A minibinder on the helical surface of an adaptin-like domain

A binder for a mostly helical surface must cover exposed hydrocarbon while accommodating the polar and charged groups scattered through it. Burying nonpolar surface generally helps two proteins associate, whereas stripping water from a polar group is costly unless a new partner is supplied. This mixed chemistry is the problem posed by the site considered here, on a clathrin/coatomer adaptor adaptin-like N-terminal domain-containing protein. All structures and binding effects described below come from computation rather than measurement.

Target sequence: MNSSTEMKQLIIQNIRNDLQSRNPIFINLALQCVANIGDREMAVAFTNDIPRLLISGDTLDAVKQSAALCLLRLHRTSPDSLQLNTEWTARIIHLLNDQHLGVATAAVSLIDALVKRSPDEYKGCINLAVSRLSRMPMT

Starting minibinder, 78 residues: SMRDFLKLFVLYASDKGLSGAELAVDIFRFAREELSEEDYRAFAREVAAEAPPSYRDLAEFALNGDEEAIRRFLERHR

Here is the predicted structure of the unmutated complex.
Amino acid sequence: MNSSTEMKQLIIQNIRNDLQSRNPIFINLALQCVANIGDREMAVAFTNDIPRLLISGDTLDAVKQSAALCLLRLHRTSPDSLQLNTEWTARIIHLLNDQHLGVATAAVSLIDALVKRSPDEYKGCINLAVSRLSRMPMT
Amino acid sequence: SMRDFLKLFVLYASDKGLSGAELAVDIFRFAREELSEEDYRAFAREVAAEAPPSYRDLAEFALNGDEEAIRRFLERHR
Repeated sequence: MNSSTEMKQLIIQNIRNDLQSRNPIFINLALQCVANIGDREMAVAFTNDIPRLLISGDTLDAVKQSAALCLLRLHRTSPDSLQLNTEWTARIIHLLNDQHLGVATAAVSLIDALVKRSPDEYKGCINLAVSRLSRMPMT
Repeated sequence: SMRDFLKLFVLYASDKGLSGAELAVDIFRFAREELSEEDYRAFAREVAAEAPPSYRDLAEFALNGDEEAIRRFLERHR
């Protein structure tokens, strides 16, 4: 076992602890850190933690937006590392109707990326995403 | 790169008060042992430039081996 691997695991555990915390400031700092690193190791390490934030009903809009954008970054760099299931798809569709424009925009962008990569699994979301875009403010 | 990875984590830790400061010290000690001398010095200079000014004591440790700078740094974040 080499020391680089041990240090990376320590760092990943520190990030995971913040993602699982009740402090939205720490959650957002962790999401920003993961997105800034943005490599395959981050995608593999947090394949479950970040989507779980989008499922929780208690998640603040700023955290939801950051989590969706973080997932988009990780999906673009390591598309096969994220395991997205039916429950997660339903959460993405729910985010399209969020009153917060930043959250809705992030959801549209994530759907666009998912459809381009896995059209059979996400083609049902296309009409919903297009409908949401048509209702977004032009300013 | 490992240098960029450690730097980004130190920047993240710098927003977390004393617990972040203690973690940053651990990262600097790790970087000292595991990076080439060239990469370690670059890491220290980048942290000094990009992290809050209070992190300059860690950069002095990295560049000069000044263990007293570590003690001052941790005391400042208590």

The binder meets the target with two helices. From the first, F5, L8 and F9 cover a patch that includes the target's I11 and I37, while Y12, D15 and K16 face the region around the target's D18 and L29. From the second, L23, I27, F30 and E34 follow the target helix that runs from S3 through M7 to N14. Each mutant carries a single swap in the binder and is compared with the incumbent, the best design up to that point.

The swap Y12→F, in the first helix, is computed to be unfavorable. The tyrosine rests against the target's I15, L29, A30 and C33 and forms a hydrogen bond to its D18. Phenylalanine keeps the ring but lacks the hydroxyl, and the mutant cannot be placed on the target with confidence. The polar tip probably helps to fix the ring in position. Y12 stays.

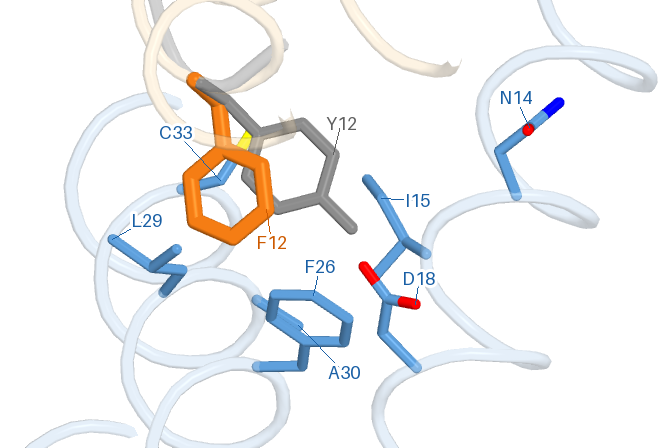
Y12→F laid onto the incumbent's pose, with the old side chain in gray, the new one in orange, and target residues including I15, D18, L29 and C33 in blue. The close-ups each come from a single predicted structure, whose polar contacts are dashed; a bond that most other predictions lack is treated as absent in the text.

One turn farther along, D15→G is computed to be strongly favorable. Aspartate lies against the target's L29, which glycine only grazes. New contacts appear nearby: the binder's F9 reaches target C33, its Y12 forms a hydrogen bond to the backbone of target N14, and its K16 meets target F26. A likely reading is that a carboxylate is poorly suited to a leucine surface, and that removing it lets the helix settle. The G15 mutant becomes the incumbent.

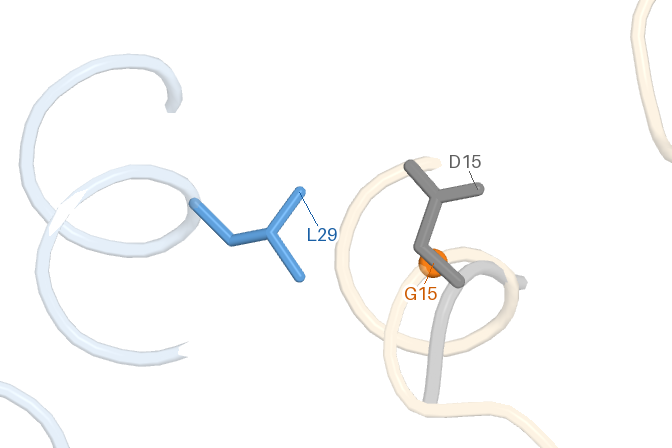
D15→G beside the target's L29.

At the adjacent position, K16→G is computed to be strongly unfavorable. Lysine forms a salt bridge with the target's D18 and also leans on its F26, a pairing that suits a charged group on a long hydrocarbon stem. Glycine can do neither and may also loosen the helix. No reliable binding geometry emerges, and lysine is retained.

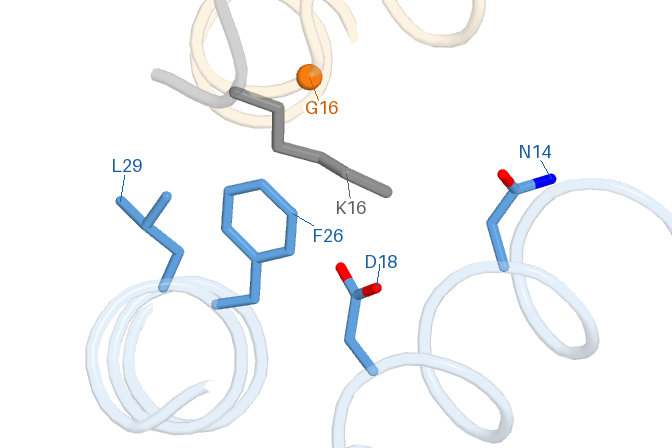
K16→G superimposed on the incumbent's pose, with target residues N14, D18, F26 and L29.

For G15→V, the computed effect is highly unfavorable. Where glycine just brushes the target's L29, valine leaves the complex without a dependable model. Valine branches at its first side-chain carbon, so it may crowd the interface close to the backbone or distort the helix, although no contacts are available to confirm this. The incumbent keeps G15.

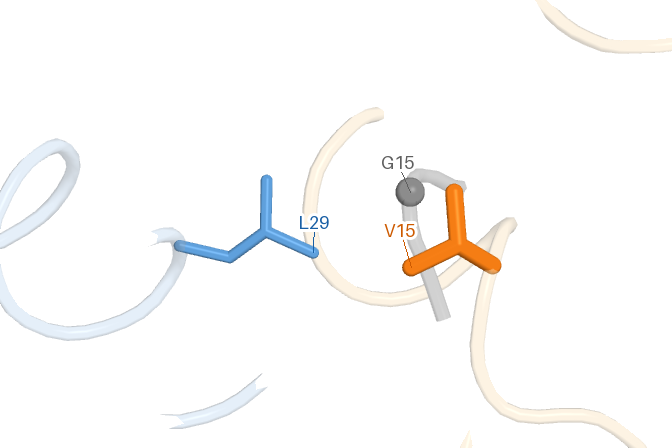
G15→V next to the target's L29.

The mutant G15→Y is computed to be about neutral. Tyrosine makes fuller contact with the target's L29 than glycine does, yet brings no clear advantage. The position evidently has room for a large side chain, which suggests that the difficulties with aspartate and valine concern charge and shape more than volume. Glycine remains.

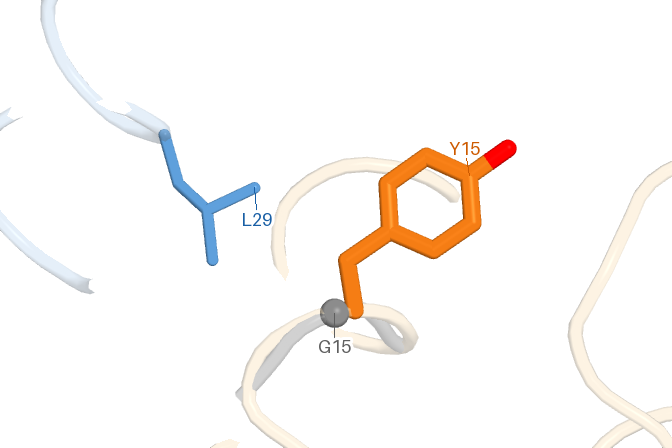
G15→Y with the target's L29.

Y12→N is computed to be very unfavorable. In the incumbent, tyrosine forms hydrogen bonds to the target's D18 and N14 backbone while covering its I15, L29, A30 and C33. Asparagine can form hydrogen bonds too, but it is probably too short to span these partners and offers little nonpolar surface. The mutant's placement is uncertain, and the swap is dropped.

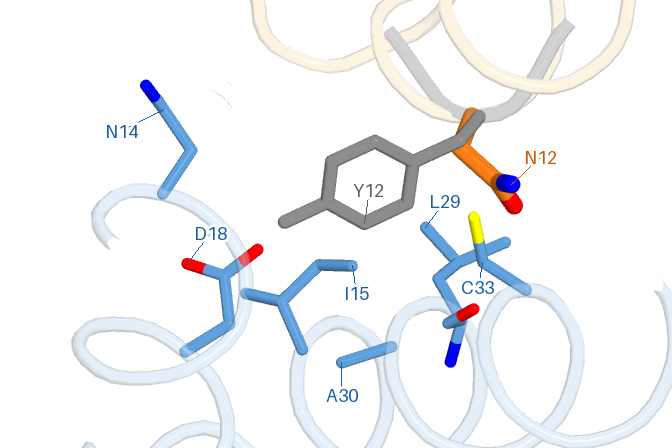
Y12→N laid onto the incumbent's pose, among target residues N14, I15, D18, L29, A30 and C33.

With K16→R, the computed result is unfavorable. Arginine preserves both the salt bridge to the target's D18 and the contact with its F26, so the local contacts do not explain the decline. Elsewhere, the binder's L23 loses touch with target N14. The broader guanidinium group may shift the fit a little, and K16 is kept.

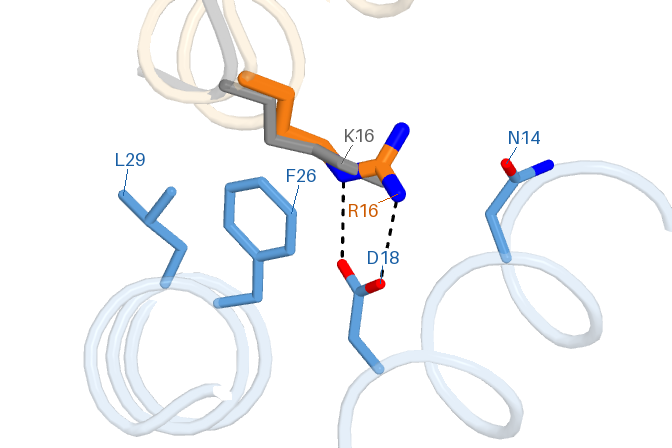
K16→R near target residues N14, D18, F26 and L29.

Near the start of the first helix, F5→I is computed to be favorable. The incumbent's phenylalanine lies against the target's I37, and isoleucine does the same. The contact between binder L23 and target N14 disappears here too, so that loss alone is a poor guide to outcome. A compact aliphatic group may fit against I37 more comfortably than a ring, though the contacts show no obvious gain. The new incumbent carries I5 and G15.

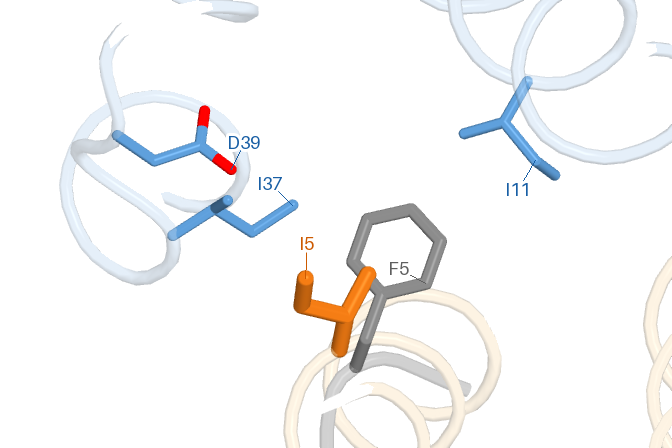
F5→I with target residues I11, I37 and D39.

In the second helix, D26→Y makes little computed difference. Aspartate scarcely reaches the target's M7, whereas tyrosine covers both M7 and L10. The binder's S19 also gains contact with target F26, but its L23 gives up target L10. The ring may partly be taking over surface that a neighbor already covered. D26 is left in place.

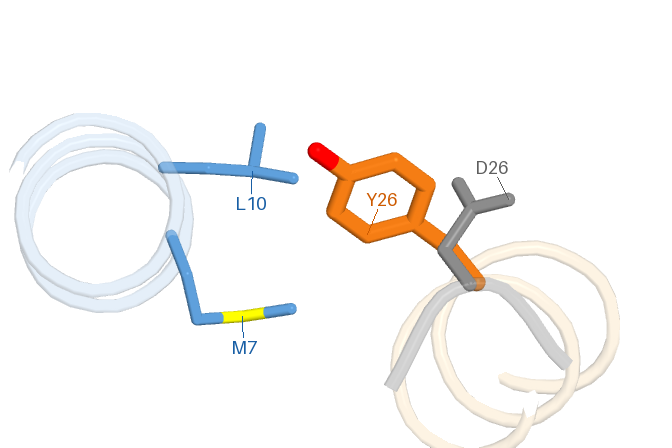
D26→Y beside the target's M7 and L10.

The swap Y12→L is computed to be strongly unfavorable. Leucine is nonpolar, like much of the target surface formed by I15, L29, A30 and C33, but its side chain cannot reproduce tyrosine's hydrogen bonds to the target's D18 and N14 backbone. The mutant has no well-defined bound arrangement. Hydrophobicity alone appears insufficient here, and the incumbent stands.

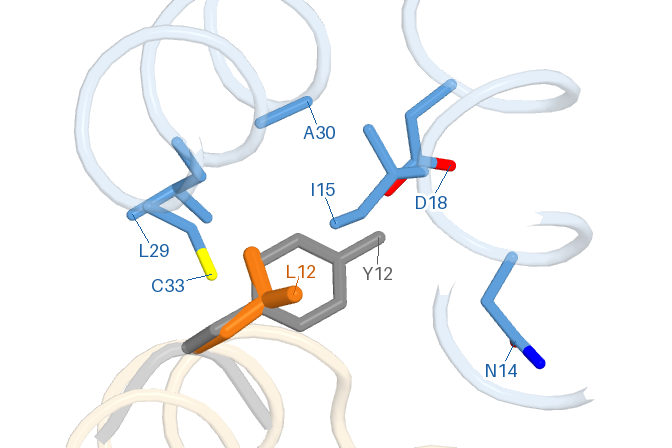
Y12→L superimposed on the incumbent's pose, with target residues N14, I15, D18, L29, A30 and C33.

For I5→R, the effect is computed to be highly unfavorable. Isoleucine gives the target's I37 a nonpolar partner, while arginine brings a charge to that spot, and no trustworthy complex results. The cost of partly burying the charge is a plausible cause, perhaps compounded by the nearby target K8. The target's D39, also close, apparently offers too little compensation. I5 is retained.

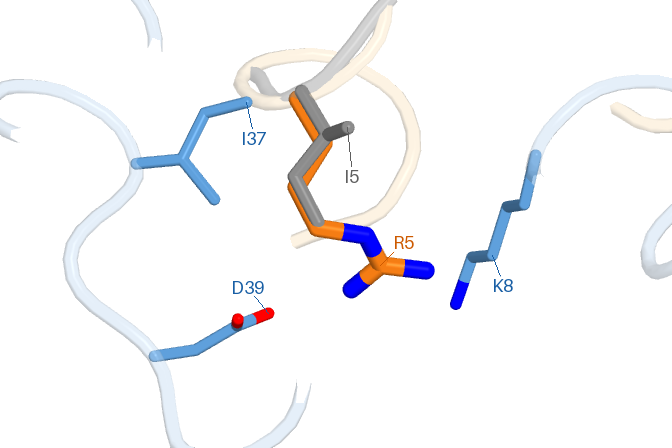
I5→R laid onto the incumbent's pose, near target residues K8, I37 and D39.

In the middle of the first helix, F9→A is computed to be favorable. Phenylalanine touches the target's I11, C33 and I37, and alanine keeps only I11. Contacts grow on either side, however: the binder's M2 meets the target's S4 and K8, and its K16 now lies snugly against its salt-bridge partner, target D18. The ring may have been propping the helix away from the surface. A9 joins I5 and G15 in the incumbent.

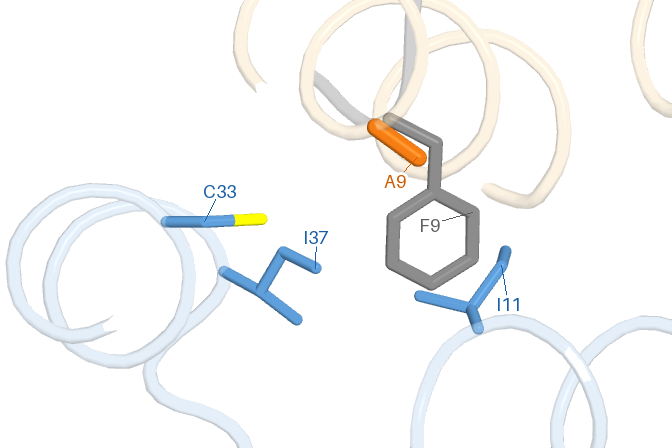
F9→A among target residues I11, C33 and I37.

G15→F is computed to be essentially neutral. The ring rests on the target's L29, which glycine hardly reaches, while contacts lapse between binder M2 and target S4 and between binder Y12 and target N14. As with tyrosine at this position, an aromatic group is accommodated without evident benefit. The incumbent is unchanged.

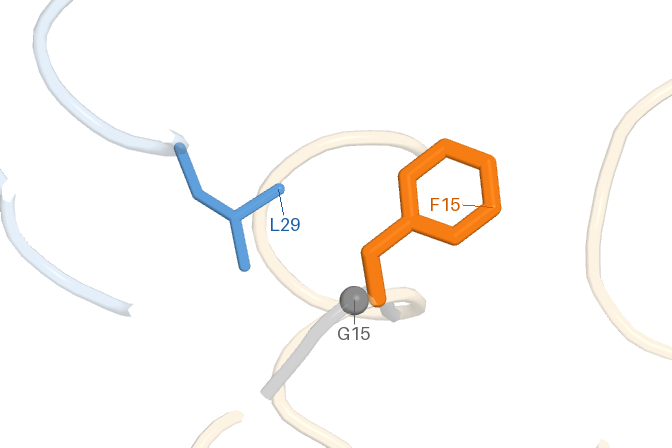
G15→F next to the target's L29.

The computed effect of A9→M is unfavorable. Methionine keeps alanine's contact with the target's I11 and extends to its I37. In exchange, the binder's M2 leaves the target's S4 and K8, and its Y12 no longer nestles against target N14. Taken with the phenylalanine result, this suggests that bulk at position 9, even when flexible, interferes with the seating of the rest of the helix. Alanine stays.

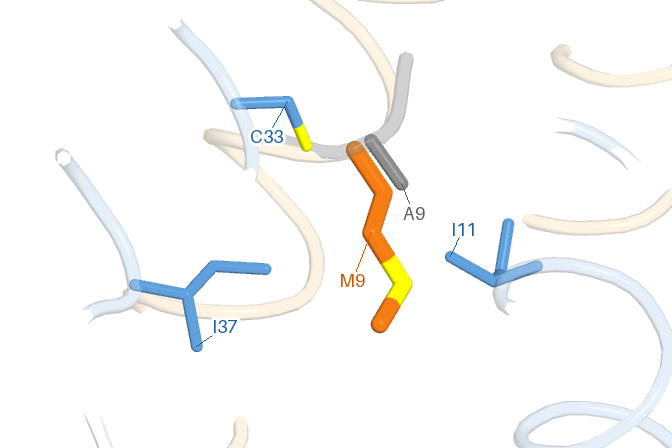
A9→M with target residues I11, C33 and I37.

L23→H, in the second helix, is computed to be unfavorable. Both side chains lie against the target's L10 and N14, and histidine adds a hydrogen bond to N14. Packing is lost along the first helix, however, where the binder's M2, Y12 and K16 had rested on the target's K8, N14 and D18, respectively. The new bond probably does not repay those losses and the cost of removing water from the imidazole ring. L23 is kept.

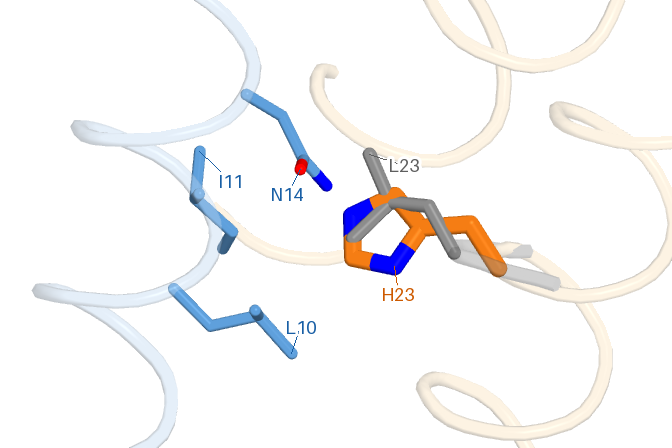
L23→H beside target residues L10, I11 and N14.

The mutant Y12→I is computed to be very unfavorable. The incumbent's tyrosine now forms hydrogen bonds to the target's D18 and to the backbone of its N14 and I15, besides covering the adjoining nonpolar patch. Isoleucine has neither ring nor hydroxyl, and its mode of binding is unresolved. Since phenylalanine carries a milder predicted penalty than asparagine, leucine or isoleucine, both features probably matter, although the comparisons involve different incumbents. Tyrosine remains.

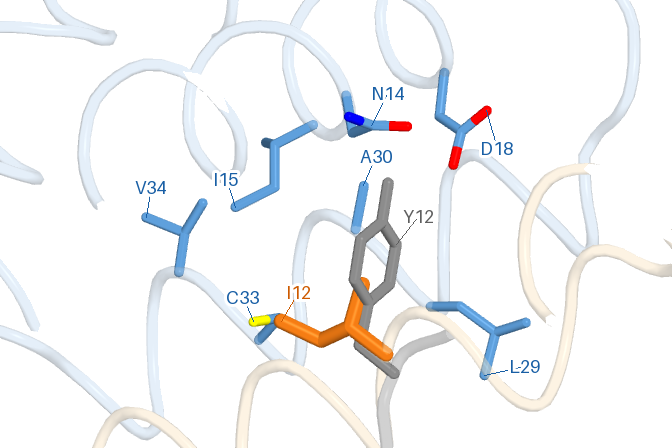
Y12→I laid onto the incumbent's pose, with target residues including N14, I15, D18, L29, C33 and V34.

In the first helix, L8→F is computed to be neither clearly favorable nor unfavorable. Leucine and phenylalanine both sit against the target's N36 and I37, and the larger ring finds no additional partner. Either seems adequate for this patch, and the incumbent keeps L8.

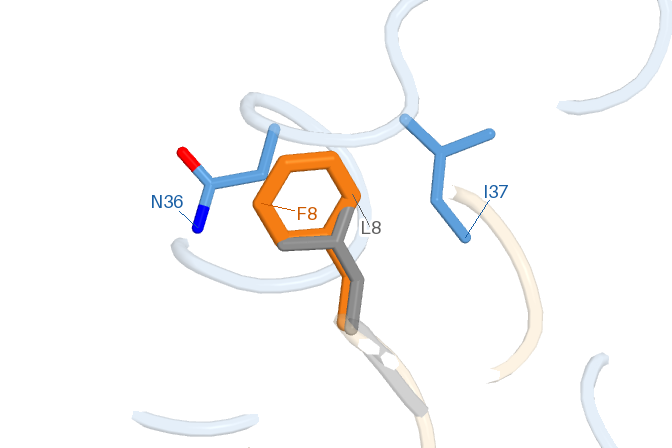
L8→F beside the target's N36 and I37.

The best design of the series combines F5→I, F9→A and D15→G. It is computed to be far more favorable than the starting binder, and its interface is predicted with confidence.

Final sequence: SMRDILKLAVLYASGKGLSGAELAVDIFRFAREELSEEDYRAFAREVAAEAPPSYRDLAEFALNGDEEAIRRFLERHR

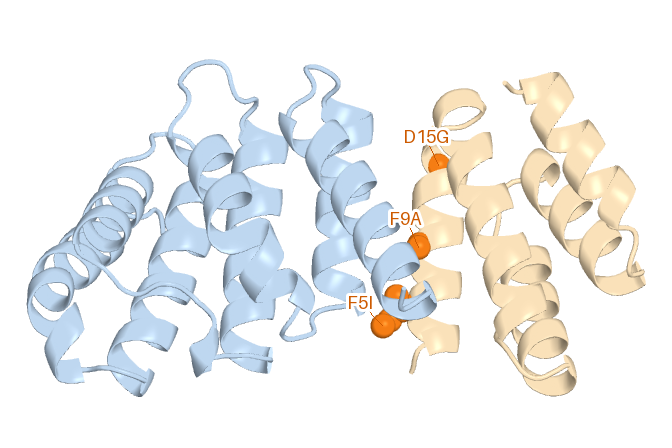
The whole final complex, with the target in pale blue, the binder in pale orange, and the changed binder positions I5, A9 and G15 as orange spheres.

For this target, the predictions favor a binder anchored by Y12 and K16. Position 12 calls for tyrosine, whose ring covers the target's I15, L29, A30 and C33 while its hydroxyl reaches polar partners around target D18. Position 16 does best with lysine, which pairs with the same aspartate and lies against target F26; arginine is a poorer substitute and glycine a much poorer one.

Around these anchors, the predictions favor modest, uncharged side chains: isoleucine at 5 and leucine or phenylalanine at 8 against target I37, alanine at 9 against target I11, and leucine at 23 against target L10 and N14. Position 15 accepts glycine or an aromatic ring. The binder's I27 and F30 cover target M7 in the model, but alternatives there are untested. The choices to avoid are arginine at 5, bulk at 9, aspartate or valine at 15, histidine at 23, and any of the tested replacements for Y12. An added local contact is no guarantee of better predicted binding, and on this surface a smaller side chain can serve better, apparently by letting its neighbors reach the target.